The binder covers a surface of the UPF0102 protein CMO40_08860 made up of an N-terminal helix, a stretch of sheet with neighbouring loops, and a later helix. Arginines and lysines lie there among exposed leucines and aromatic rings.

Target sequence: MNDPARKKMVFRTLQLRFSPSLNRPCRTAGKNHLAIGALGEKIARVHLRAAGRRILSCNFRAPRGGEVDIVARDGKTLTFVEVKTRTSREFGRPLDAVNNRKKQLMQRGAQEWLRLLGTRDLPWRFDVAEVILLEGEKPSIHIVEDVVC

Starting design, a helical minibinder of 93 residues: MKKKKSKEEKKLEDLEIDLIILFVLFKHAKNPKDIKQAYDLLKDIAEEAPDKKELKKIAKSQSHKFPPKYRKEFNEFIDEFFEEMEKEEKKKR

Structure prediction before any mutation:
């Protein structure tokens, strides 16, 4: 069945043009946490793509509450990436500071995303992208691969 | 012993995987954000392709693997994408 509203949406979306720039000093003063998180996620996507991963999905939400910030293919491996955005440097801080509730949401999201894919048995893992945004500095990013969830 | 795959065969396999994922994203799209994600994936694929005309052919031939009710809409999406891309290339110096 054809949905005229869906066809109109698809057509109008294809008319949109988009050219973001992420290679300038950070401006975090006065920004709320939602805006900082969105910027961190954008930086992570650009970094992962530059590292050779294929970005497949962003901000995936399953109907029953699963969440995945970024789904990207690293060769034949699907990577489900949690983005942690920080505005300060912290010495000694654990790299796997994803709490248990967030781990459960990631697991549910990954399983639902894999269910939608349906037809391929690809290996997969969880990663964490730590993005540090310090005022007046270029963003820094560190990827921790194969995090236990 | 299994034969080693050539570099070209591995690239084709990766392309086929990405196009299947593209179809799944397009089929399940419910809002403009979902369509934009499918567009962004296709744009990434196209930017890496040495021959965009050949890529278009492969993407449309892949639609035969999908349920018939989605083929026309997916092929229209592919056609519209490459039409827009061609318009953008003509505007550049």
């Amino acid at each position: 069945m054809n949905d005229p509203a869906r066809k109109k949406m698809v057509f109008r979306t294809l008319q949109l043009r988009f050219s973001p720039s992420l290679n300038r000093p950070c401006r975090t003063a006065g920004k709320n946490h939602l805006a900082i998180g969105a910027l961190g996620e954008k930086i992570a996507r650009v970094h992962l793509r530059a590292a050779g991963r294929r970005i497949l999905s962003c901000n995936f939400r399953a109907p029953r509450g699963g969440e995945v910030d970024i789904v990207a293919r690293d060769g034949k491996t699907l990577t489900f990436v949690e983005v942690k955005t920080r505005t300060s440097r912290e010495f000694g801080r654990p790299l796997d500071a994803v709490n248990n509730r967030k781990k459960q949401l990631m697991q549910r999201g990954a399983q639902e995303w894999l269910r939608l894919l349906g037809t391929r048995d690809l290996p997969w893992r969880f990663d964490v992208a730590e993005v540090i945004l310090l005022e007046g500095e270029k963003p820094s990013i560190h990827i921790v691969e194969d995090v236990v969830c | 012993m299994k034969k080693k795959k050539s570099k070209e065969e591995k690239k084709l396999e990766d392309l086929e995987i990405d196009l299947i994922i593209l179809f799944v994203l397009f089929k399940h799209a419910k809002n403009p954000k979902d369509i934009k994600q499918a567009y962004d994936l296709l744009k990434d694929i196209a930017e890496e392709a040495p021959d965009k005309k050949e890529l278009k052919k492969i993407a449309k031939s892949q639609s035969h693997k999908f349920p018939p009710k989605y083929r026309k809409e997916f092929n229209e999406f592919i056609d519209e994408f490459f039409e827009e891309m061609e318009k953008e290339e003509k505007k550049k110096r």

All structures and binding outcomes here are predictions, with no experimental measurements behind them. Each variant is made from the baseline, the best design so far. Target residues are identified as such, and all others are the binder's.

The first variant puts leucine in place of Glu13 and glutamine in place of Asp18, both on helix 1. Glu13 forms a salt bridge with target Lys76, and Asp18 with target Arg54 and Arg73. Predicted binding worsens sharply, and the baseline stands. No reliable bound arrangement emerges, plausibly because two acids facing a basic patch disappear together.

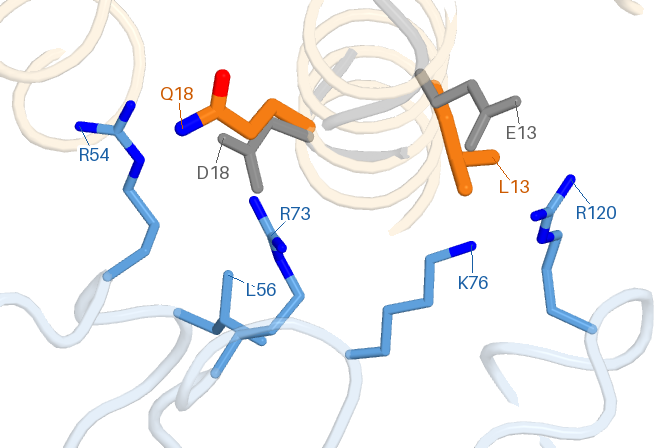
Leucine in place of Glu13 and glutamine in place of Asp18 on the earlier pose, with old side chains gray, new ones orange, and target Arg54, Arg73, Lys76 and neighbours blue. In every panel, a dashed line is a polar contact in that particular model; the discussion ignores those that don't recur across predictions.

Next come glutamine in place of Leu41, which rests on target Arg54 and Leu56 from helix 2, and arginine in place of Glu84, which hydrogen-bonds to target Gln15 from helix 4. This variant is expected to fall short of the baseline. Gln41 only grazes target Ile55 and Leu56, Arg84 finds no lasting partner, and the binder shifts. Lost hydrophobic packing or added positive charge could be responsible.

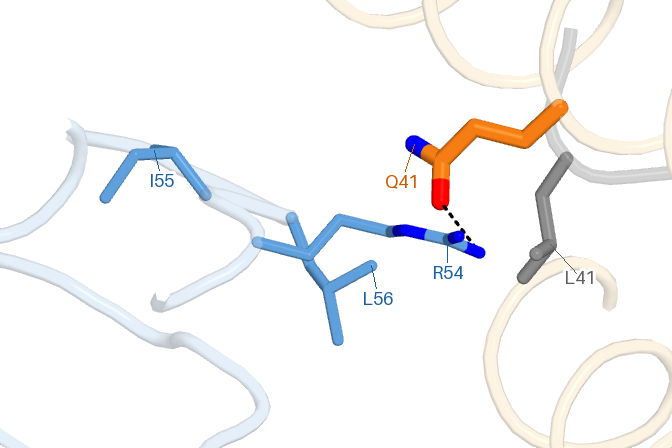
Glutamine in place of Leu41, beside target Arg54, Ile55 and Leu56.

Histidine in place of Ile20 is paired with glutamate in place of Pro32. Ile20, on helix 1, brushes target Arg120, while Pro32, early in helix 2, lies against target Met9. The prediction amounts to a large improvement, and both mutations enter the baseline. In a shifted pose, His20 hydrogen-bonds to the backbone of target Leu117 and leans on target Arg120, Asp14 pairs with target Lys76, and Glu32 has no stable contact. Histidine offers a side-chain hydrogen bond that isoleucine cannot, though this variant does not separate the two mutations.

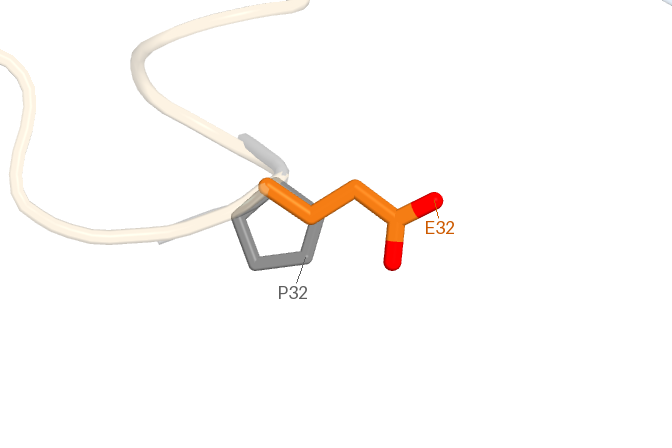
Glutamate in place of Pro32, with no target residue near enough to draw.

Another variant has tyrosine in place of Asp44, a helix 2 residue that pairs with target Arg49 and makes a backbone hydrogen bond with target Arg54. In modelled binding, the advantage goes heavily to the baseline. The ring settles on target Ile55, Leu56 and Cys58, but the binder moves and His20 loses its hydrogen bond. The new packing apparently cannot repay the lost polar contacts.

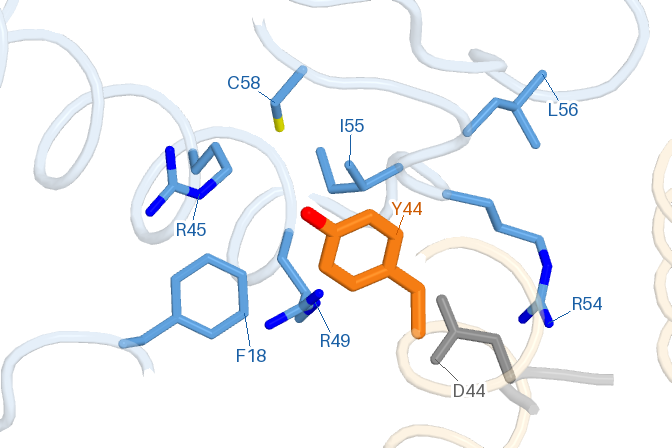
Tyrosine in place of Asp44, among target residues including Arg49, Arg54, Ile55, Leu56 and Cys58.

Arginine in place of Glu13 reverses the charge on a partner of target Lys76. Predicted affinity is greatly diminished. Arg13 makes no persistent contact, and in the altered pose Asp14 also loses that lysine. This suggests that the basic loop favors an acid opposite it.

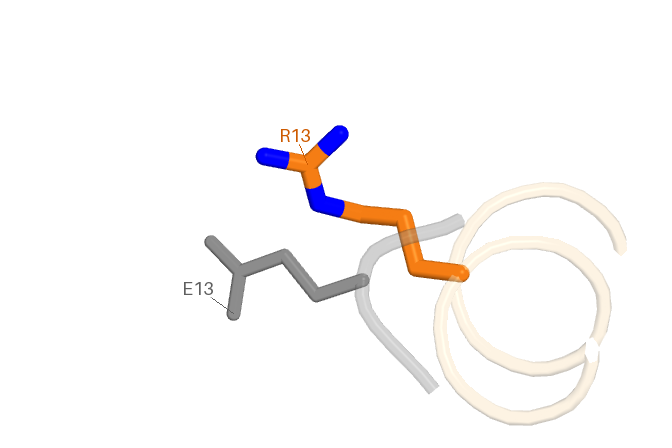
Arginine in place of Glu13, with no target residue within drawing range.

Leucine in place of Ile45 reshapes a helix 2 side chain that just reaches target Arg54. The model leaves the interface about as strong as before, and the baseline keeps isoleucine. Leu45 sits more fully against that arginine, but Asp44 loses its hold on it, so gain and loss may cancel.

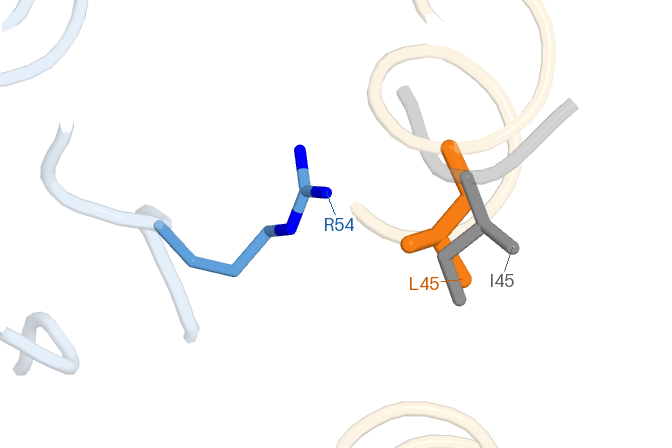
Leucine in place of Ile45, next to target Arg54.

The next pair is leucine in place of His20, which contacts target Leu117 and Arg120, and tyrosine in place of Lys92, which has no regular partner at the end of helix 4. Computed binding worsens. Neither new residue engages the target steadily, and the pose shifts. Leucine's inability to replace the histidine's hydrogen bond is a likely cause, although Tyr92 may contribute.

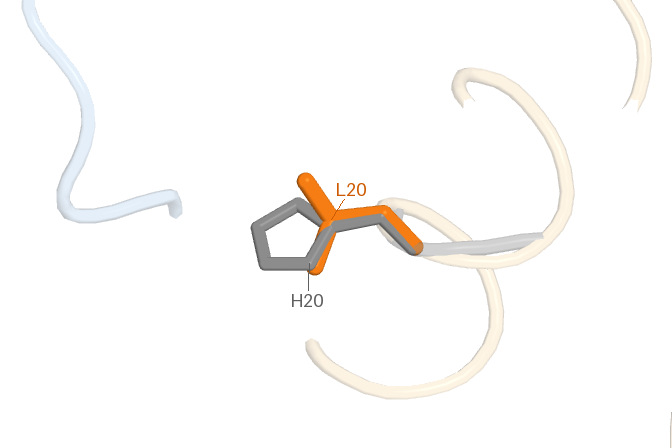
Leucine in place of His20, with no target residue close enough to show.

Tyrosine in place of Glu13 comes with tyrosine in place of Leu25. The glutamate pairs with target Lys76, and the leucine, further along helix 1, skims target Leu56 and Ser57. The variant is expected to bind far less well than the baseline. It cannot be placed confidently on the target. Removing the acid fits the earlier results at position 13, and a bulky ring at 25 might also crowd the sheet.

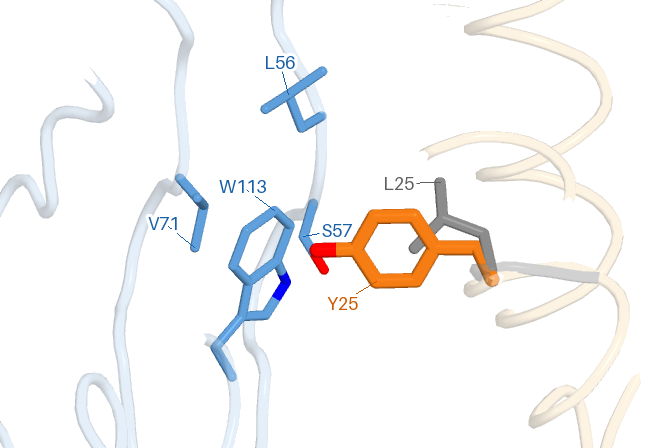
Tyrosine in place of Leu25 on the earlier pose, near target Leu56, Ser57, Val71 and Trp113.

Leucine in place of Ile21 is combined with glutamate in place of Lys91. Ile21 reaches from helix 1 into the hydrophobic patch of target Leu56, Trp113 and Leu117, whereas Lys91, on helix 4, has no settled contact. The predicted result is a setback. Leu21 meets the same residues, Glu91 stays free, and Gln37 stops packing against target Cys58. These small differences do not clearly explain the loss.

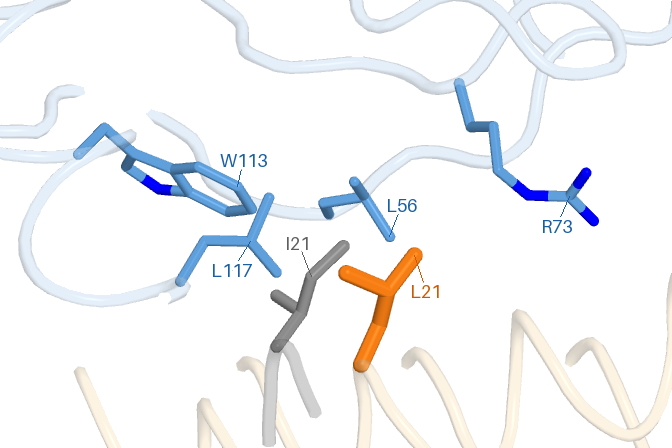
Leucine in place of Ile21, with target Leu56, Arg73, Trp113 and Leu117.

Lysine in place of Glu89 changes a helix 4 residue with no consistent target contact. The computed comparison strongly favors the baseline. Lys89 also lacks a partner, yet the binder shifts and Gln37 loses its hydrogen bond to target Ser57. Direct contacts offer no explanation, though longer-range repulsion from this basic surface is possible.

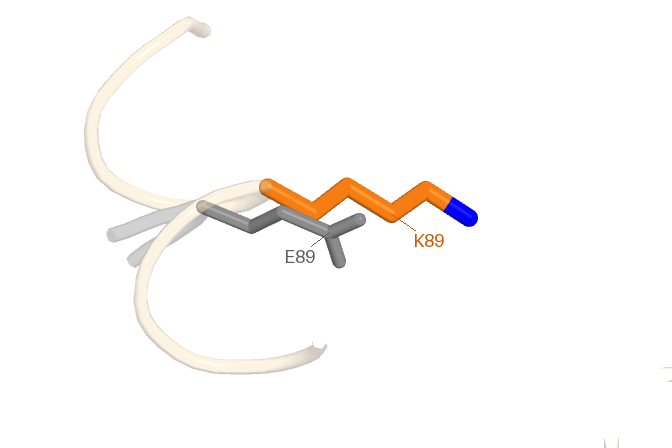
Lysine in place of Glu89, with no target residue near enough to appear.

Proline in place of Ile45 revisits the light contact with target Arg54. Predicted affinity falls far below the baseline's, and no dependable pose is found. Since leucine is tolerated here, the likely trouble is the backbone: proline lacks the amide hydrogen that a helix needs and may distort helix 2.

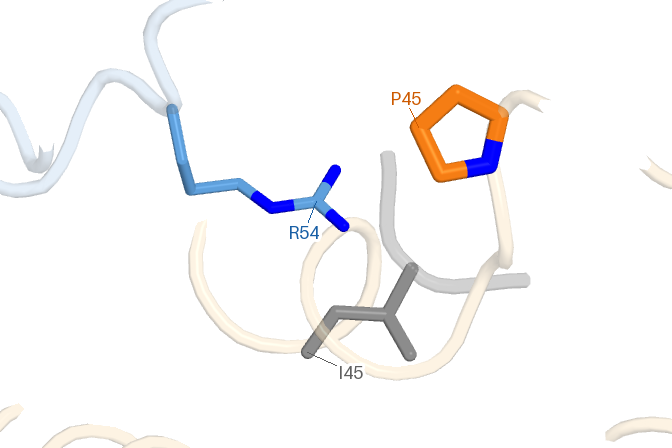
Proline in place of Ile45 on the earlier pose, beside target Arg54.

Valine in place of Ile21 shortens the side chain lying on target Leu56, Trp113 and Leu117. The model says this strengthens the interface, and valine joins the baseline. Val21 keeps target Leu56 and Trp113, while a shift brings Asp14 and Ile17 against target Arg73. Valine is smaller than leucine and retains isoleucine's branch near the backbone, which may let helix 1 seat better.

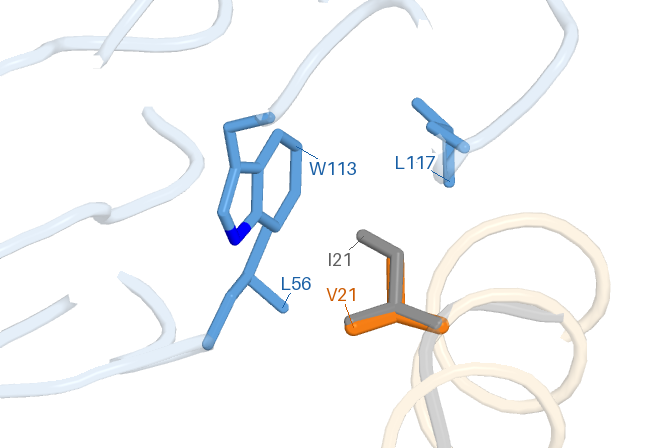
Valine in place of Ile21, with target Leu56, Trp113 and Leu117.

Phenylalanine in place of Tyr39 removes the hydroxyl from a helix 2 ring nestled against target Leu14, Arg17 and Phe18. Predicted binding holds, and the baseline retains tyrosine. The contacts are unchanged, suggesting that the ring does the work.

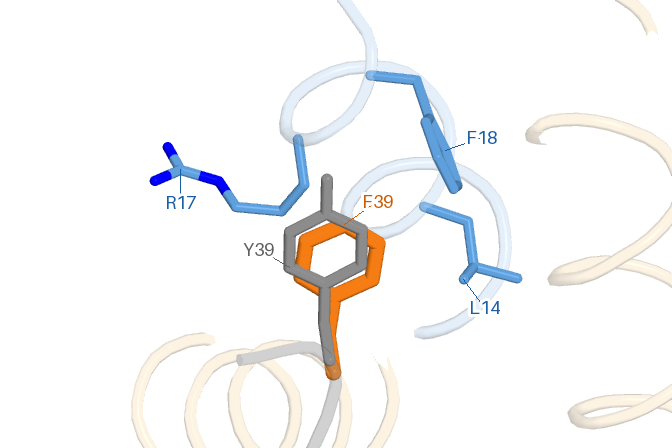
Phenylalanine in place of Tyr39, against target Leu14, Arg17 and Phe18.

Aspartate in place of Glu48 accompanies alanine in place of Glu88. Glu48, on helix 2, pairs with target Arg54, and Glu88, on helix 4, rests on target Phe18. The variant is expected to roughly equal the baseline and is not carried forward. Asp48 keeps the salt bridge and Asp44 gains one to the same arginine, while Ala88 loses contact. Either that contact matters little or the changes offset each other.

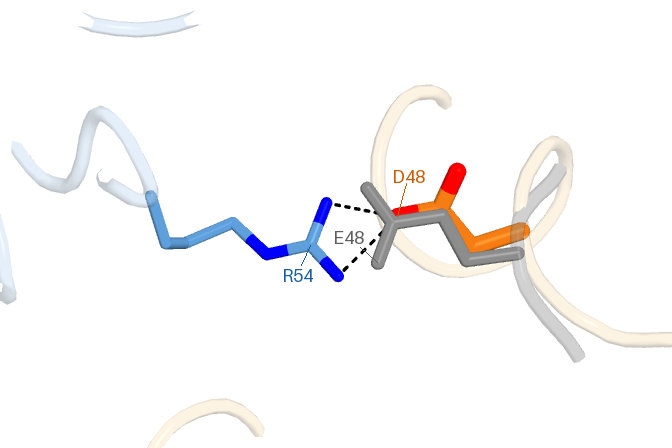
Aspartate in place of Glu48, facing target Arg54.

Proline in place of Glu32 is tried with glutamine in place of Glu88. Glu32 now lightly touches target Met9, Arg12, Thr13 and Leu16, and Glu88 lies on target Phe18. The change is predicted to be about neutral, so the baseline stays. Pro32 regains target Met9, and Gln88 keeps target Phe18. This hints that His20 mattered more than Glu32 in their joint gain, though neither is tested alone.

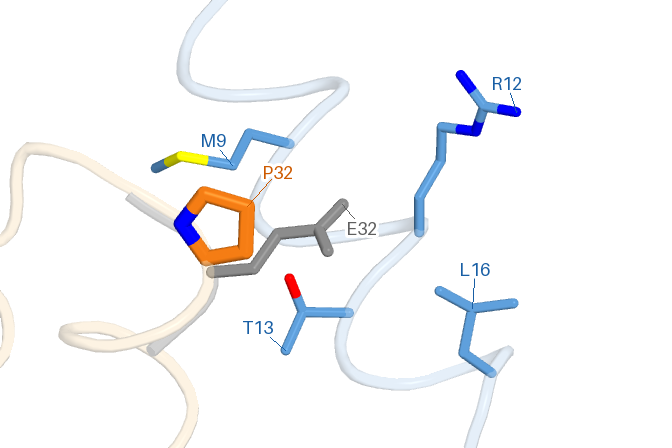
Proline in place of Glu32, near target Met9, Arg12, Thr13 and Leu16.

The best design overall carries histidine in place of Ile20, valine in place of Ile21 and glutamate in place of Pro32. It is predicted to bind far better than the starting design, with a confidently modelled interface.

Final sequence: MKKKKSKEEKKLEDLEIDLHVLFVLFKHAKNEKDIKQAYDLLKDIAEEAPDKKELKKIAKSQSHKFPPKYRKEFNEFIDEFFEEMEKEEKKKR

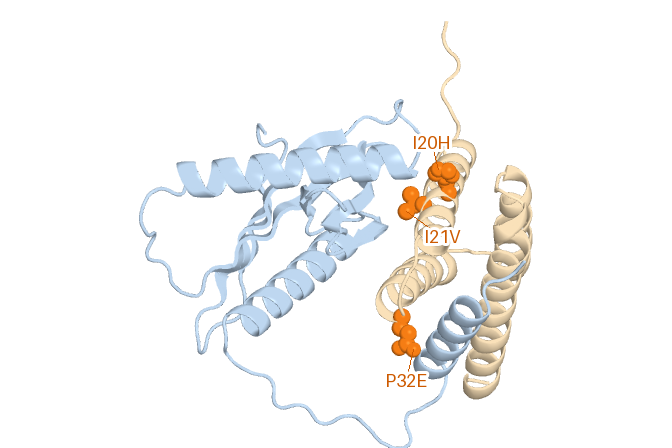
The whole final complex, with the target pale blue, the binder pale orange and the side chains that differ from the start as orange spheres.

The predictions favor a binder that meets this target's basic residues with acids: Glu13, Asp14 and Asp18 toward target Lys76, Arg73 and Arg54, Asp44 toward target Arg49, and either acid at 48 toward target Arg54. They favor a small branched side chain at 21 against target Leu56 and Trp113, and probably histidine at 20 to bond with the backbone of target Leu117. On the target's N-terminal helix, tyrosine or phenylalanine serves at 39, alongside packing from the untested Ile35, Phe77 and Phe81. Positions 32 and 88 appear tolerant, and 45 accepts leucine.

The predictions disfavor turning acids into bases, even at 89 outside the direct contacts, as well as tyrosine at 44 and proline at 45. Less certainly, since each comes with a second mutation, they also argue against leucine at 21, tyrosine at 25 and glutamine at 41.